The target is a GIY-YIG domain-containing protein from the Terrabacteria group.

Target sequence: MDYSKEISKLIVELSEKIGKPLTSDDFYIQYQSLGHKPMPLPKDKIAVYTFVYMGQFLKIGQANSKSKARYQSHHYYIKSGKSTLANSLLKDKTMSTIVDSNNITQWIKVNCERFDVIMDAKLGKLTLNFIEGILHYKFNPKFEG

Starting minibinder: MENYSKKEKIEMKKEALKELKEGKKIYKKNPGLKDIFKEMLEDYASIVGLPSGLDYEELVKRLEEAIK

Predicted structure:
């Protein structure tokens, strides 16, 4: 399934129905394939990022200039006291035969796709919350977020 | 070029420093994770605009100097 097209359609249609329209000129979807290298968040951009494993959304979150690490790196690494994707996968008993602490960082890069909604930072926090809420509700990611 | 304020750049470096110190505790302690730690150093250097190839001690030194 082409999640990029589906995500774009959801954002445009629902924002229009609410009366505060977003168009395809306001955002783009940055796709990252299996085997990707994590990308920096572009300057002056904010994002709603997603991680997808075998068609299942695992994690959906948001990042801005003060949280660029959440976009680029956080979720690939084990961190004490944080709910990174790596931590969540390691705690998930259904994944225990597939991932471990030795492979989790590379496993995420090799096995997860990303569909990241990138937009101008001027669109602000309310727009991030709206888009994150749409994607959370529509795709119900496995891990809290 | 960058629209980030001086304060925002400092906060990014403070966050990177915190993350690198935590990563050292987890990754450098475990010999099987040394390659992962090297990747982590590269990722955080990229985030804060520092050169690749810095080891932990040099990256932390530069971050600490930039924050003061």
């Amino acid at each position: 399934m082409d999640y990029s097209k589906e995500i774009s359609k959801l954002i445009v249609e629902l924002s229009e129905k609410i009366g505060k329209p977003l168009t395809s000129d306001d955002f783009y979807i940055q796709y990252q394939s299996l085997g990707h290298k994590p990308m920096p968040l572009p300057k002056d951009k904010i994002a709603v990022y997603t991680f997808v494993y075998m068609g299942q959304f695992l994690k959906i979150g948001q990042a801005n200039s003060k949280s660029k690490a959440r976009y680029q790196s956080h979720h690939y690494y084990i961190k004490s006291g944080k709910s990174t994707l790596a931590n969540s996968l390691l705690k998930d008993k259904t994944m225990s035969t597939i991932v471990d602490s030795n492979n989790i960082t590379q496993w995420i890069k090799v096995n997860c796709e990303r569909f990241d909604v990138i937009m101008d930072a001027k669109l602000g926090k309310l727009t991030l919350n709206f888009i994150e809420g749409i994607l959370h509700y529509k795709f119900n990611p496995k891990f809290e977020g | 070029m960058e629209n980030y304020s001086k304060k925002e750049k400092i906060e990014m470096k403070k966050e990177a420093l915190k993350e690198l110190k935590e990563g050292k505790k987890i990754y450098k302690k475990n010999p099987g994770l040394k390659d992962i730690f090297k990747e982590m150093l590269e990722d955080y250097a990229s985030i804060v605009g520092l050169p690749s190839g810095l080891d932990y001690e040099e990256l932390v030194k530069r971050l600490e100097e930039a924050i003061k």

All structures and effects here are computed, not measured, and come from comparing predicted interfaces.

Round 1 makes two swaps in the binder, Gly23Ala and Met40Leu. Gly23, in the first helix, has no steady target contact, while Met40, in the second, rests on target Tyr77 and hydrogen-bonds to it through the backbone. Predicted affinity rises sharply, and the variant becomes the working design. Leu40 keeps both interactions and Ala23 makes none, but binder Tyr44 gains a hydrogen bond to target His74. Alanine may steady the helix and leucine may fit the ring better, though their contributions cannot be separated.

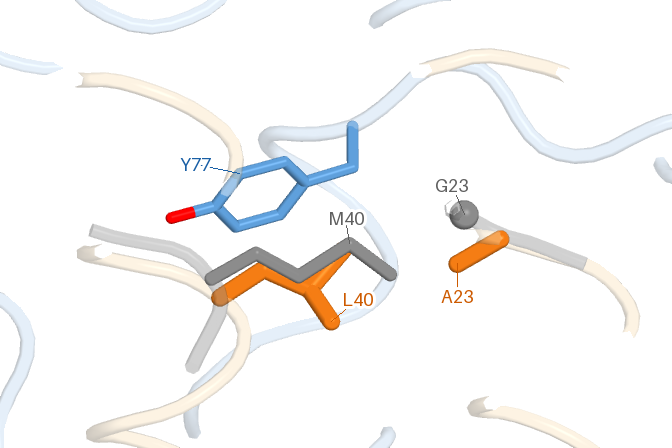
Met40Leu and Gly23Ala with target Tyr77; old side chains are gray, new ones orange and target residues blue. Here and below, any dashes link polar atoms that lie close in one sampled model; the text goes by what most predictions agree on, which may be fewer bonds.

Round 2 tries Tyr44Met in the second helix, where the tyrosine lies against target Ala69 and bonds to His74. Predicted affinity falls steeply, so the swap is dropped. Met44 only grazes target Ala69 and Ser73, and it has no hydroxyl to offer the histidine. In this setting, nothing seems to make up for the lost packing and hydrogen bond.

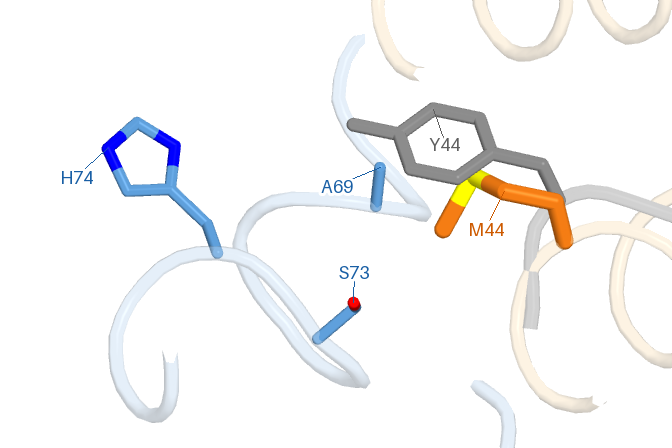
Tyr44Met with target Ala69, Ser73 and His74.

Round 3 pairs Tyr27Trp with Ile36Ala. Binder Tyr27 touches target Tyr77 and hydrogen-bonds to the backbone of Ile78, and binder Ile36 sits against target Tyr77, Thr105 and Gln106. The result is a large decrease in predicted affinity, and neither swap is kept. The binder cannot be placed reliably. Tryptophan may be too bulky or alanine too small for the patch around target Tyr77.

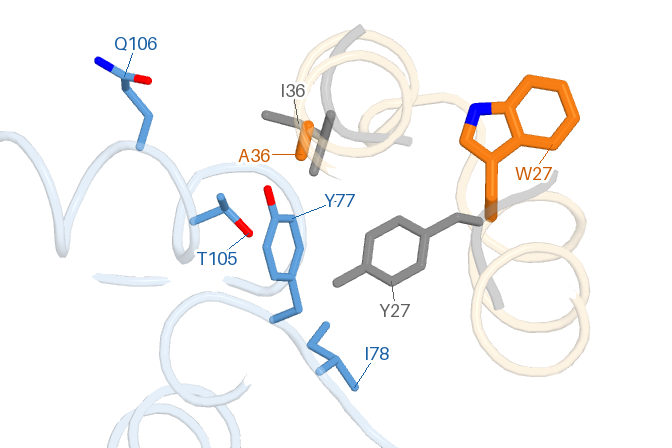
Ile36Ala and Tyr27Trp with target Tyr77, Ile78, Thr105 and Gln106.

In round 4, Asp43Asn and Ile47Met alter the second helix. Asp43 touches and hydrogen-bonds to target Ser73, and Ile47 leans on target Lys68 and Ala69. Predicted affinity decreases, leaving the working design unchanged. Asn43 bonds to target Tyr77 instead, Met47 moves to target Gln72, and binder Leu40 loses its backbone bond. The helix may sit less snugly, through either swap or both.

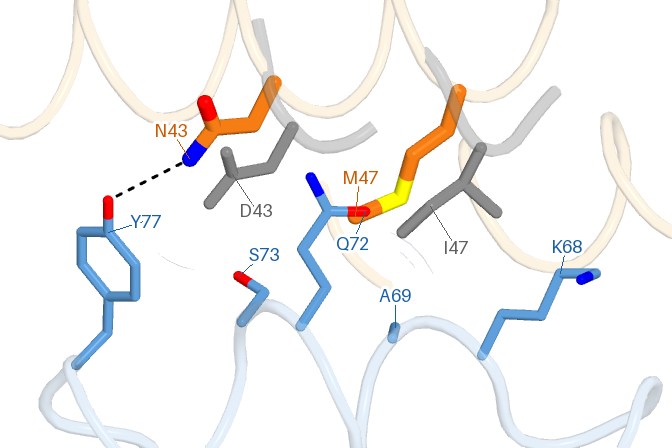
Ile47Met and Asp43Asn with target Lys68, Ala69, Gln72, Ser73 and Tyr77.

Round 5 tests Leu33Ile in the loop between the binder's helices, where the leucine contacts target Asn102. Predicted affinity falls a long way, and leucine stays. Ile33 still reaches the same asparagine, so the local contacts do not explain the drop. A side chain that branches next to the backbone might strain the loop.

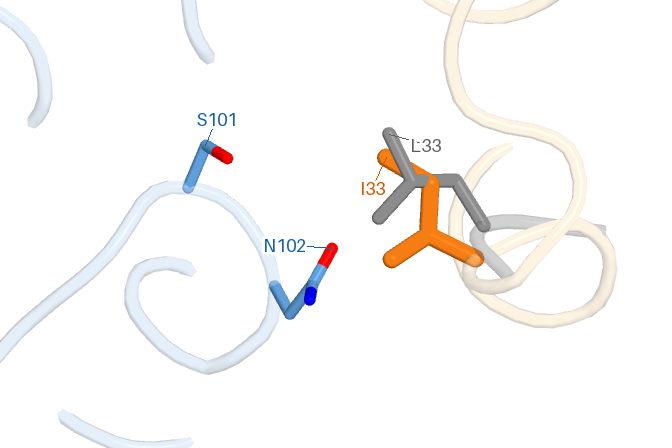
Leu33Ile with target Ser101 and Asn102.

Round 6 makes the same exchange in the second helix, Leu40Ile, at a residue that both packs against and bonds to target Tyr77. A large fall in predicted affinity follows, and the swap is discarded. Ile40 still touches the ring, but its backbone bond is gone, as is binder Tyr27's contact with that ring. Methionine and leucine both allow the bond, which suggests that isoleucine's branch near the backbone disturbs the fit.

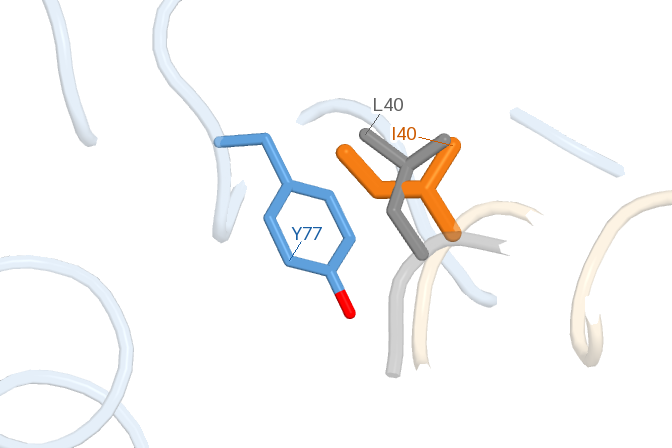
Leu40Ile with target Tyr77.

Round 7 turns to the start of the first helix with Asn3Lys. The asparagine hydrogen-bonds to target Asp44. Predicted affinity decreases, so Asn3 remains. Although lysine could in principle pair with the aspartate, it finds no lasting partner. The long side chain may be poorly placed for that bond, and the neighboring target Lys43 could repel it.

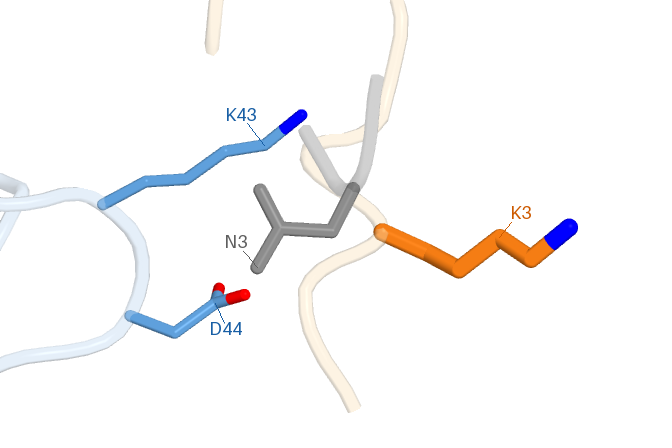
Asn3Lys with target Lys43 and Asp44.

Round 8 combines Leu33Val, Ile36Met and Asp43Glu. The original residues contact, respectively, target Asn102, the patch of Tyr77, Thr105 and Gln106, and Ser73. Predicted affinity falls heavily, and all three swaps are set aside. No dependable binding geometry emerges. Valine shares the early branching of the isoleucine tried at position 33, but the longer side chains at 36 and 43 could equally be responsible.

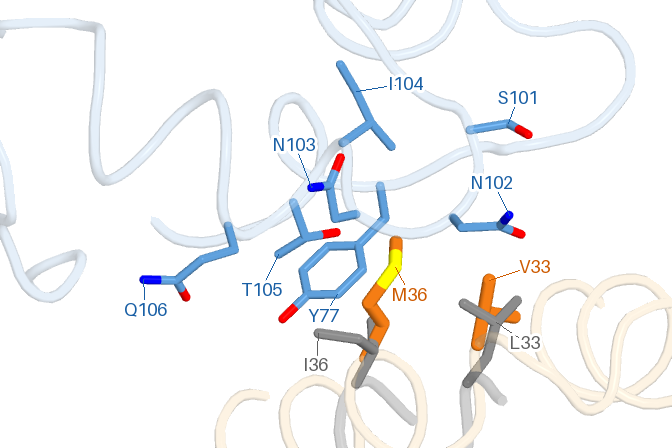
Ile36Met and Leu33Val with target Tyr77 and the stretch from Ser101 to Gln106.

Round 9 revisits the binder tyrosine that meets target Ala69 and His74, this time with Tyr44Asn. Predicted affinity decreases greatly, and the working design stands. Asn44 makes no steady contact, and binder Leu40 loses its backbone bond to target Tyr77. Asparagine can form hydrogen bonds, but it is probably too short to reach the histidine and too polar to cover the alanine.

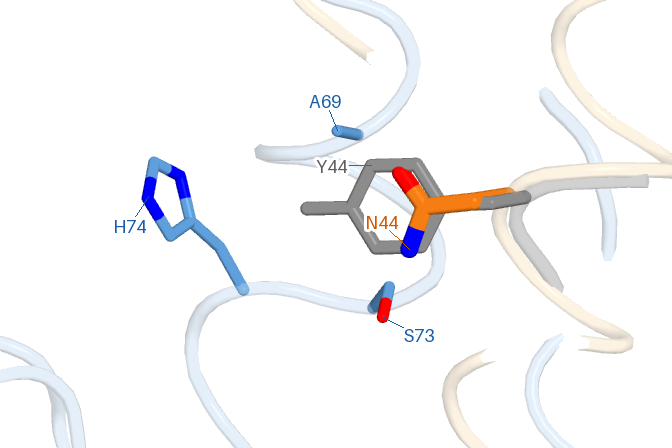
Tyr44Asn with target Ala69, Ser73 and His74.

In round 10 the swap is Ile26Phe, at a first-helix position resting on target Ile78. Predicted affinity shows a steep fall, so isoleucine is retained. Phe26 still touches target Ile78, but target Tyr77 loses its packing with binder Tyr27 and its bond to the Leu40 backbone. The larger ring may crowd this target loop and shift the binder.

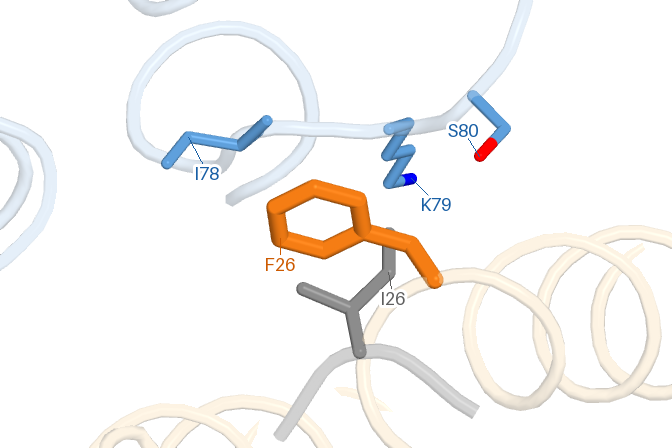
Ile26Phe with target Ile78, Lys79 and Ser80.

Round 11 brings Met12Asn to the first helix, where the methionine only brushes target Ser65 and Lys68. Predicted affinity increases, and Asn12 joins the working design. The new amide hydrogen-bonds to the backbone of target Ser65, and binder Glu8 also bonds to that serine, while binder Asn3 and Tyr4 lose their contacts. A short polar group probably suits this loop's exposed backbone better than a loosely held nonpolar chain.

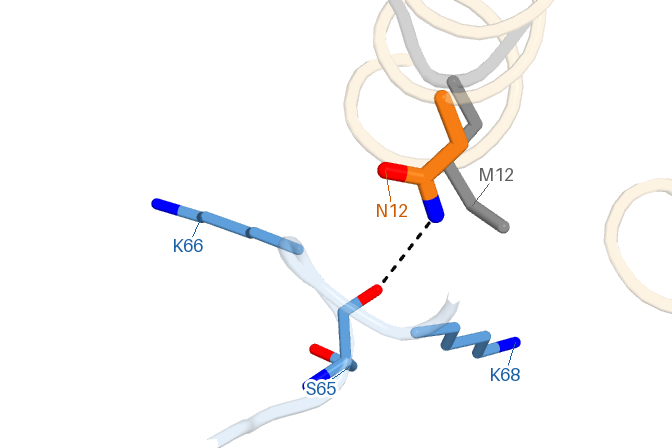
Met12Asn with target Ser65, Lys66 and Lys68.

Round 12 replaces three acidic residues through Glu22Lys, Glu39Gln and Asp43Ser. Glu22 and Glu39 form salt bridges with target Lys79 and Lys109, and Asp43 bonds to target Ser73 and Tyr77. Predicted affinity falls drastically, and the set is rejected. The complex has no trustworthy arrangement. Removing three negative charges and adding a positive one probably works against this lysine-rich surface, although no single swap can be blamed.

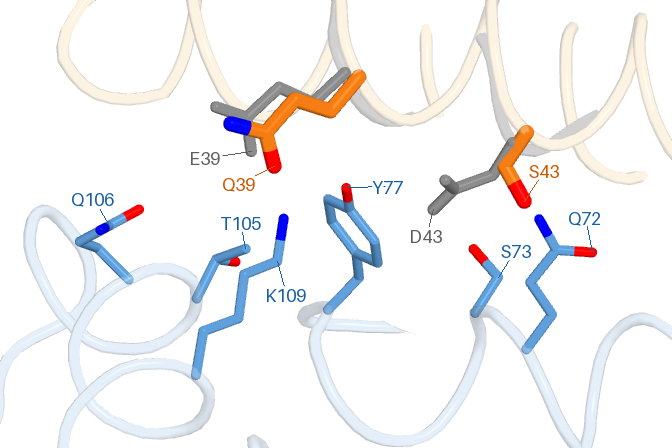
Asp43Ser and Glu39Gln, overlaid on the earlier design's pose, with target Gln72, Ser73, Tyr77, Thr105, Gln106 and Lys109.

Round 13 applies Tyr4Arg, Ile26Ser and Tyr44Met. Binder Tyr4 now has no steady contact, Ile26 rests on target Ile78, and Tyr44 meets target Ala69 and His74. Predicted affinity rises, and all three swaps are carried forward. Ser26 still touches target Ile78 and adds a hydrogen bond to the backbone of Ser80. Met44 packs against target Ala69, Arg4 stays free, and binder Glu11 and Asn12 settle against target Lys66. The small serine may let the first helix sit closer, but the gain belongs to the set. Since Tyr44Met alone lowers predicted affinity in round 2, its effect appears to depend on the surrounding sequence.

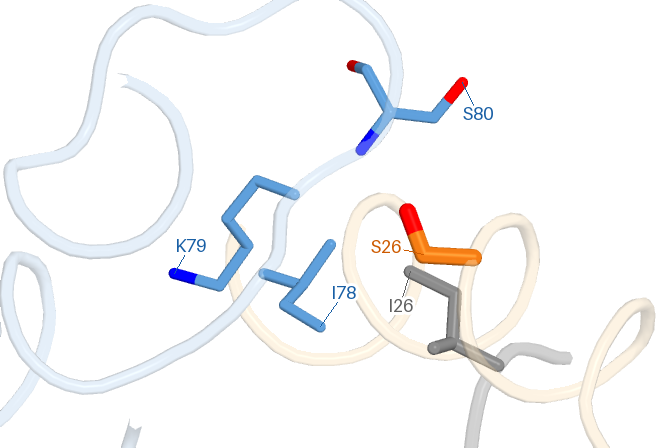
Ile26Ser with target Ile78, Lys79 and Ser80.

Round 14 tries Glu22Gln, Tyr27Leu and Met44His. Glu22 contacts target Lys79 and Ser80 and now forms a salt bridge with Lys82. Tyr27 touches target Ile78 and bonds to its backbone, and Met44 covers target Ala69. There is a large decrease in predicted affinity, so none is adopted. The binder's position is uncertain. Glutamine lacks the charge and leucine the hydroxyl used at the target loop, and histidine may fit the alanine poorly.

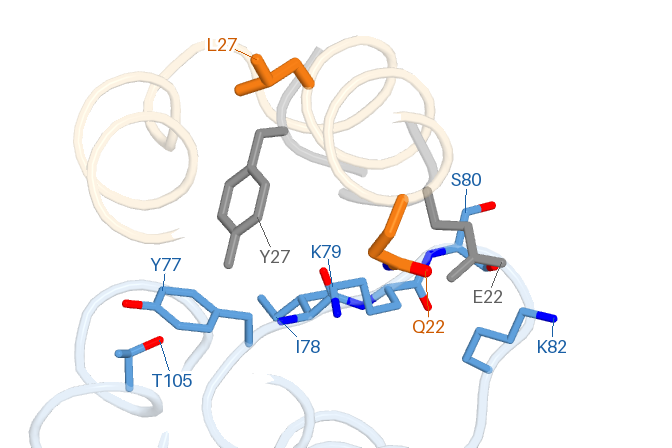
Glu22Gln and Tyr27Leu, overlaid on the earlier design's pose, with target Tyr77 through Ser80, Lys82 and Thr105.

Round 15 couples Glu19Asp with Glu39Arg. Binder Glu19 hydrogen-bonds to target His74 and pairs with Lys79, while binder Glu39 pairs with target Lys109. Predicted affinity falls sharply, and both glutamates stay. No convincing placement is found. Aspartate keeps the charge but may be too short to serve both partners, and arginine would put a positive charge opposite a lysine.

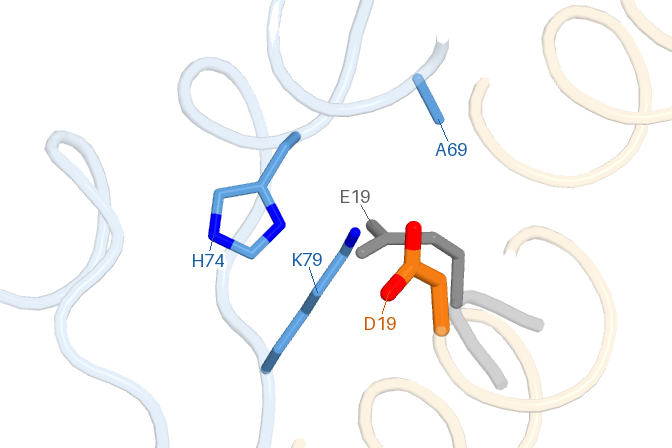
Glu19Asp with target Ala69, His74 and Lys79.

Round 16 introduces Asn12Asp, Glu19Leu and Leu33Ile. Asn12 by now bonds to the backbone of target Ser65, Ser67 and Lys68, Glu19 links target His74 and Lys79, and Leu33 touches target Ser101 and Asn102. Predicted affinity decreases by a wide margin, and the working design is kept. The variant cannot be docked with confidence. Aspartate cannot donate hydrogen bonds as the amide does, leucine cannot form a salt bridge, and Leu33Ile is costly alone in round 5, so all three may contribute.

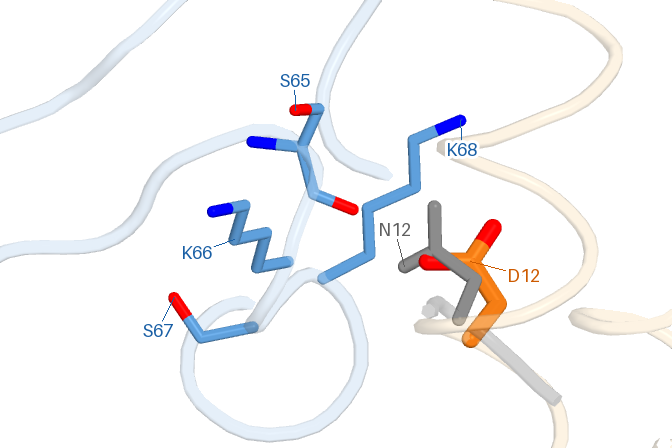
Asn12Asp with target Ser65, Lys66, Ser67 and Lys68.

Round 17 consists of Glu19His, Tyr27Trp and Asp43Asn. The old residues bond, respectively, to target His74 and Lys79, the Ile78 backbone, and Tyr77. The fall in predicted affinity is large, and the swaps are left out. The binder moves to a different pose, with His19 against target Leu34, Tyr53, Met54 and Asn111. Trp27 has no steady partner, and Asn43 only skims target Thr97, Ile98 and Trp107. Changing three polar anchors together probably leaves too little to hold the original site.

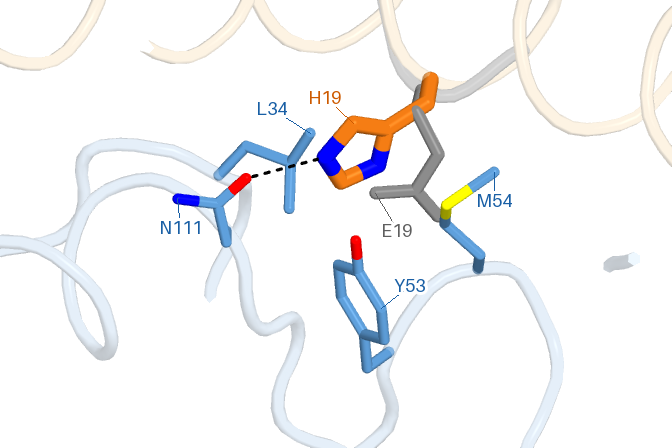
Glu19His with target Leu34, Tyr53, Met54 and Asn111, the previous binder being overlaid on the variant's pose.

In round 18, Tyr27His, Leu33Ala and Glu39Gln change the residues facing target Ile78, Ser101 and Asn102, and Lys109. Predicted affinity again decreases steeply, and nothing is taken forward. The modelled complex is too uncertain to give contacts. Histidine has less reach than tyrosine, alanine offers less surface than leucine, and glutamine is uncharged, so this end of the interface may loosen in several places.

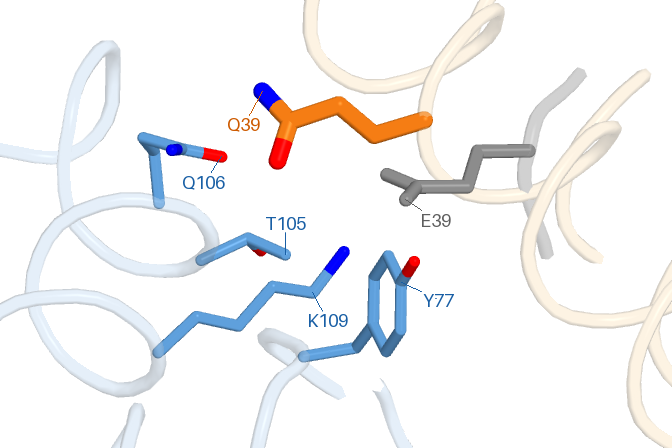
Glu39Gln with target Tyr77, Thr105, Gln106 and Lys109.

Round 19 tests Glu8Ser, Asp43Val and Met44Ile. Binder Glu8 bonds to target Ser65 and lies against Lys66, but it is also near the like-charged target Asp44. Binder Asp43 bonds to target Tyr77, and Met44 rests on target Ala69. Predicted affinity falls far below that of the working design, which stays in place. No reliable pose results. Any relief from charge repulsion may be outweighed by lost hydrogen bonds, or by two adjacent side chains that branch near the helix backbone.

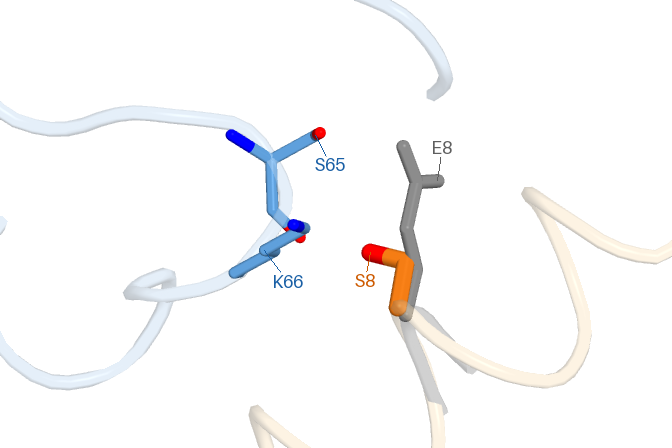
Glu8Ser, overlaid on the earlier design's pose, with target Ser65 and Lys66.

The best design overall comes from round 13 and carries Tyr4Arg, Met12Asn, Gly23Ala, Ile26Ser, Met40Leu and Tyr44Met. Its interface is modelled with confidence, and its predicted affinity is far above that of the starting binder.

Final sequence: MENRSKKEKIENKKEALKELKEAKKSYKKNPGLKDIFKELLEDMASIVGLPSGLDYEELVKRLEEAIK

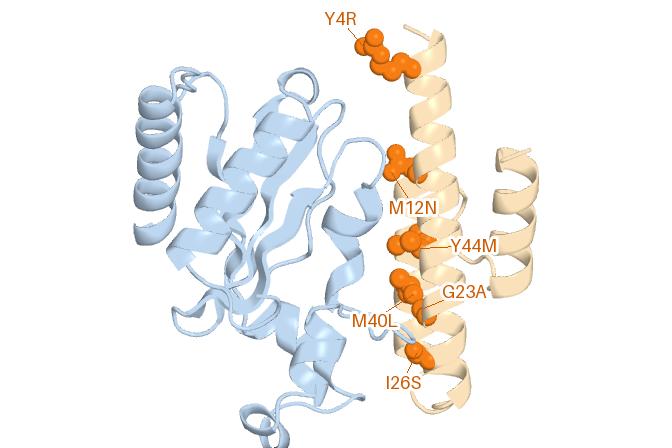
The whole final complex, with the target in pale blue, the binder in pale orange and side chains that differ from the start as orange spheres.

The predictions favor a polar first helix that engages the target's loop backbone. Binder Asn12 suits the stretch from target Ser65 to Lys68, and binder Glu15, which is never varied, bonds to the backbone from target Lys68 to Arg70. Binder Ser26 and Tyr27 offer hydroxyls to the backbone of target Ser80 and Ile78. Glutamates at binder positions 19, 22 and 39 meet target Lys79, Lys82 and Lys109, and binder Asp43 bonds to target Tyr77. The evidence for these acids and for Tyr27 comes only from combined swaps.

For packing, the predictions favor binder Leu40 and Ile36 against target Tyr77, and Leu33 beside target Ser101 and Asn102. Binder Ile47 and a sizeable side chain at position 44 cover target Ala69, with tyrosine preferred at 44 in the earlier setting and methionine accepted in the final one. The predictions disfavor isoleucine at binder positions 33 and 40, phenylalanine at 26, asparagine at 44, and sets of swaps that strip away the acids facing the target's lysines.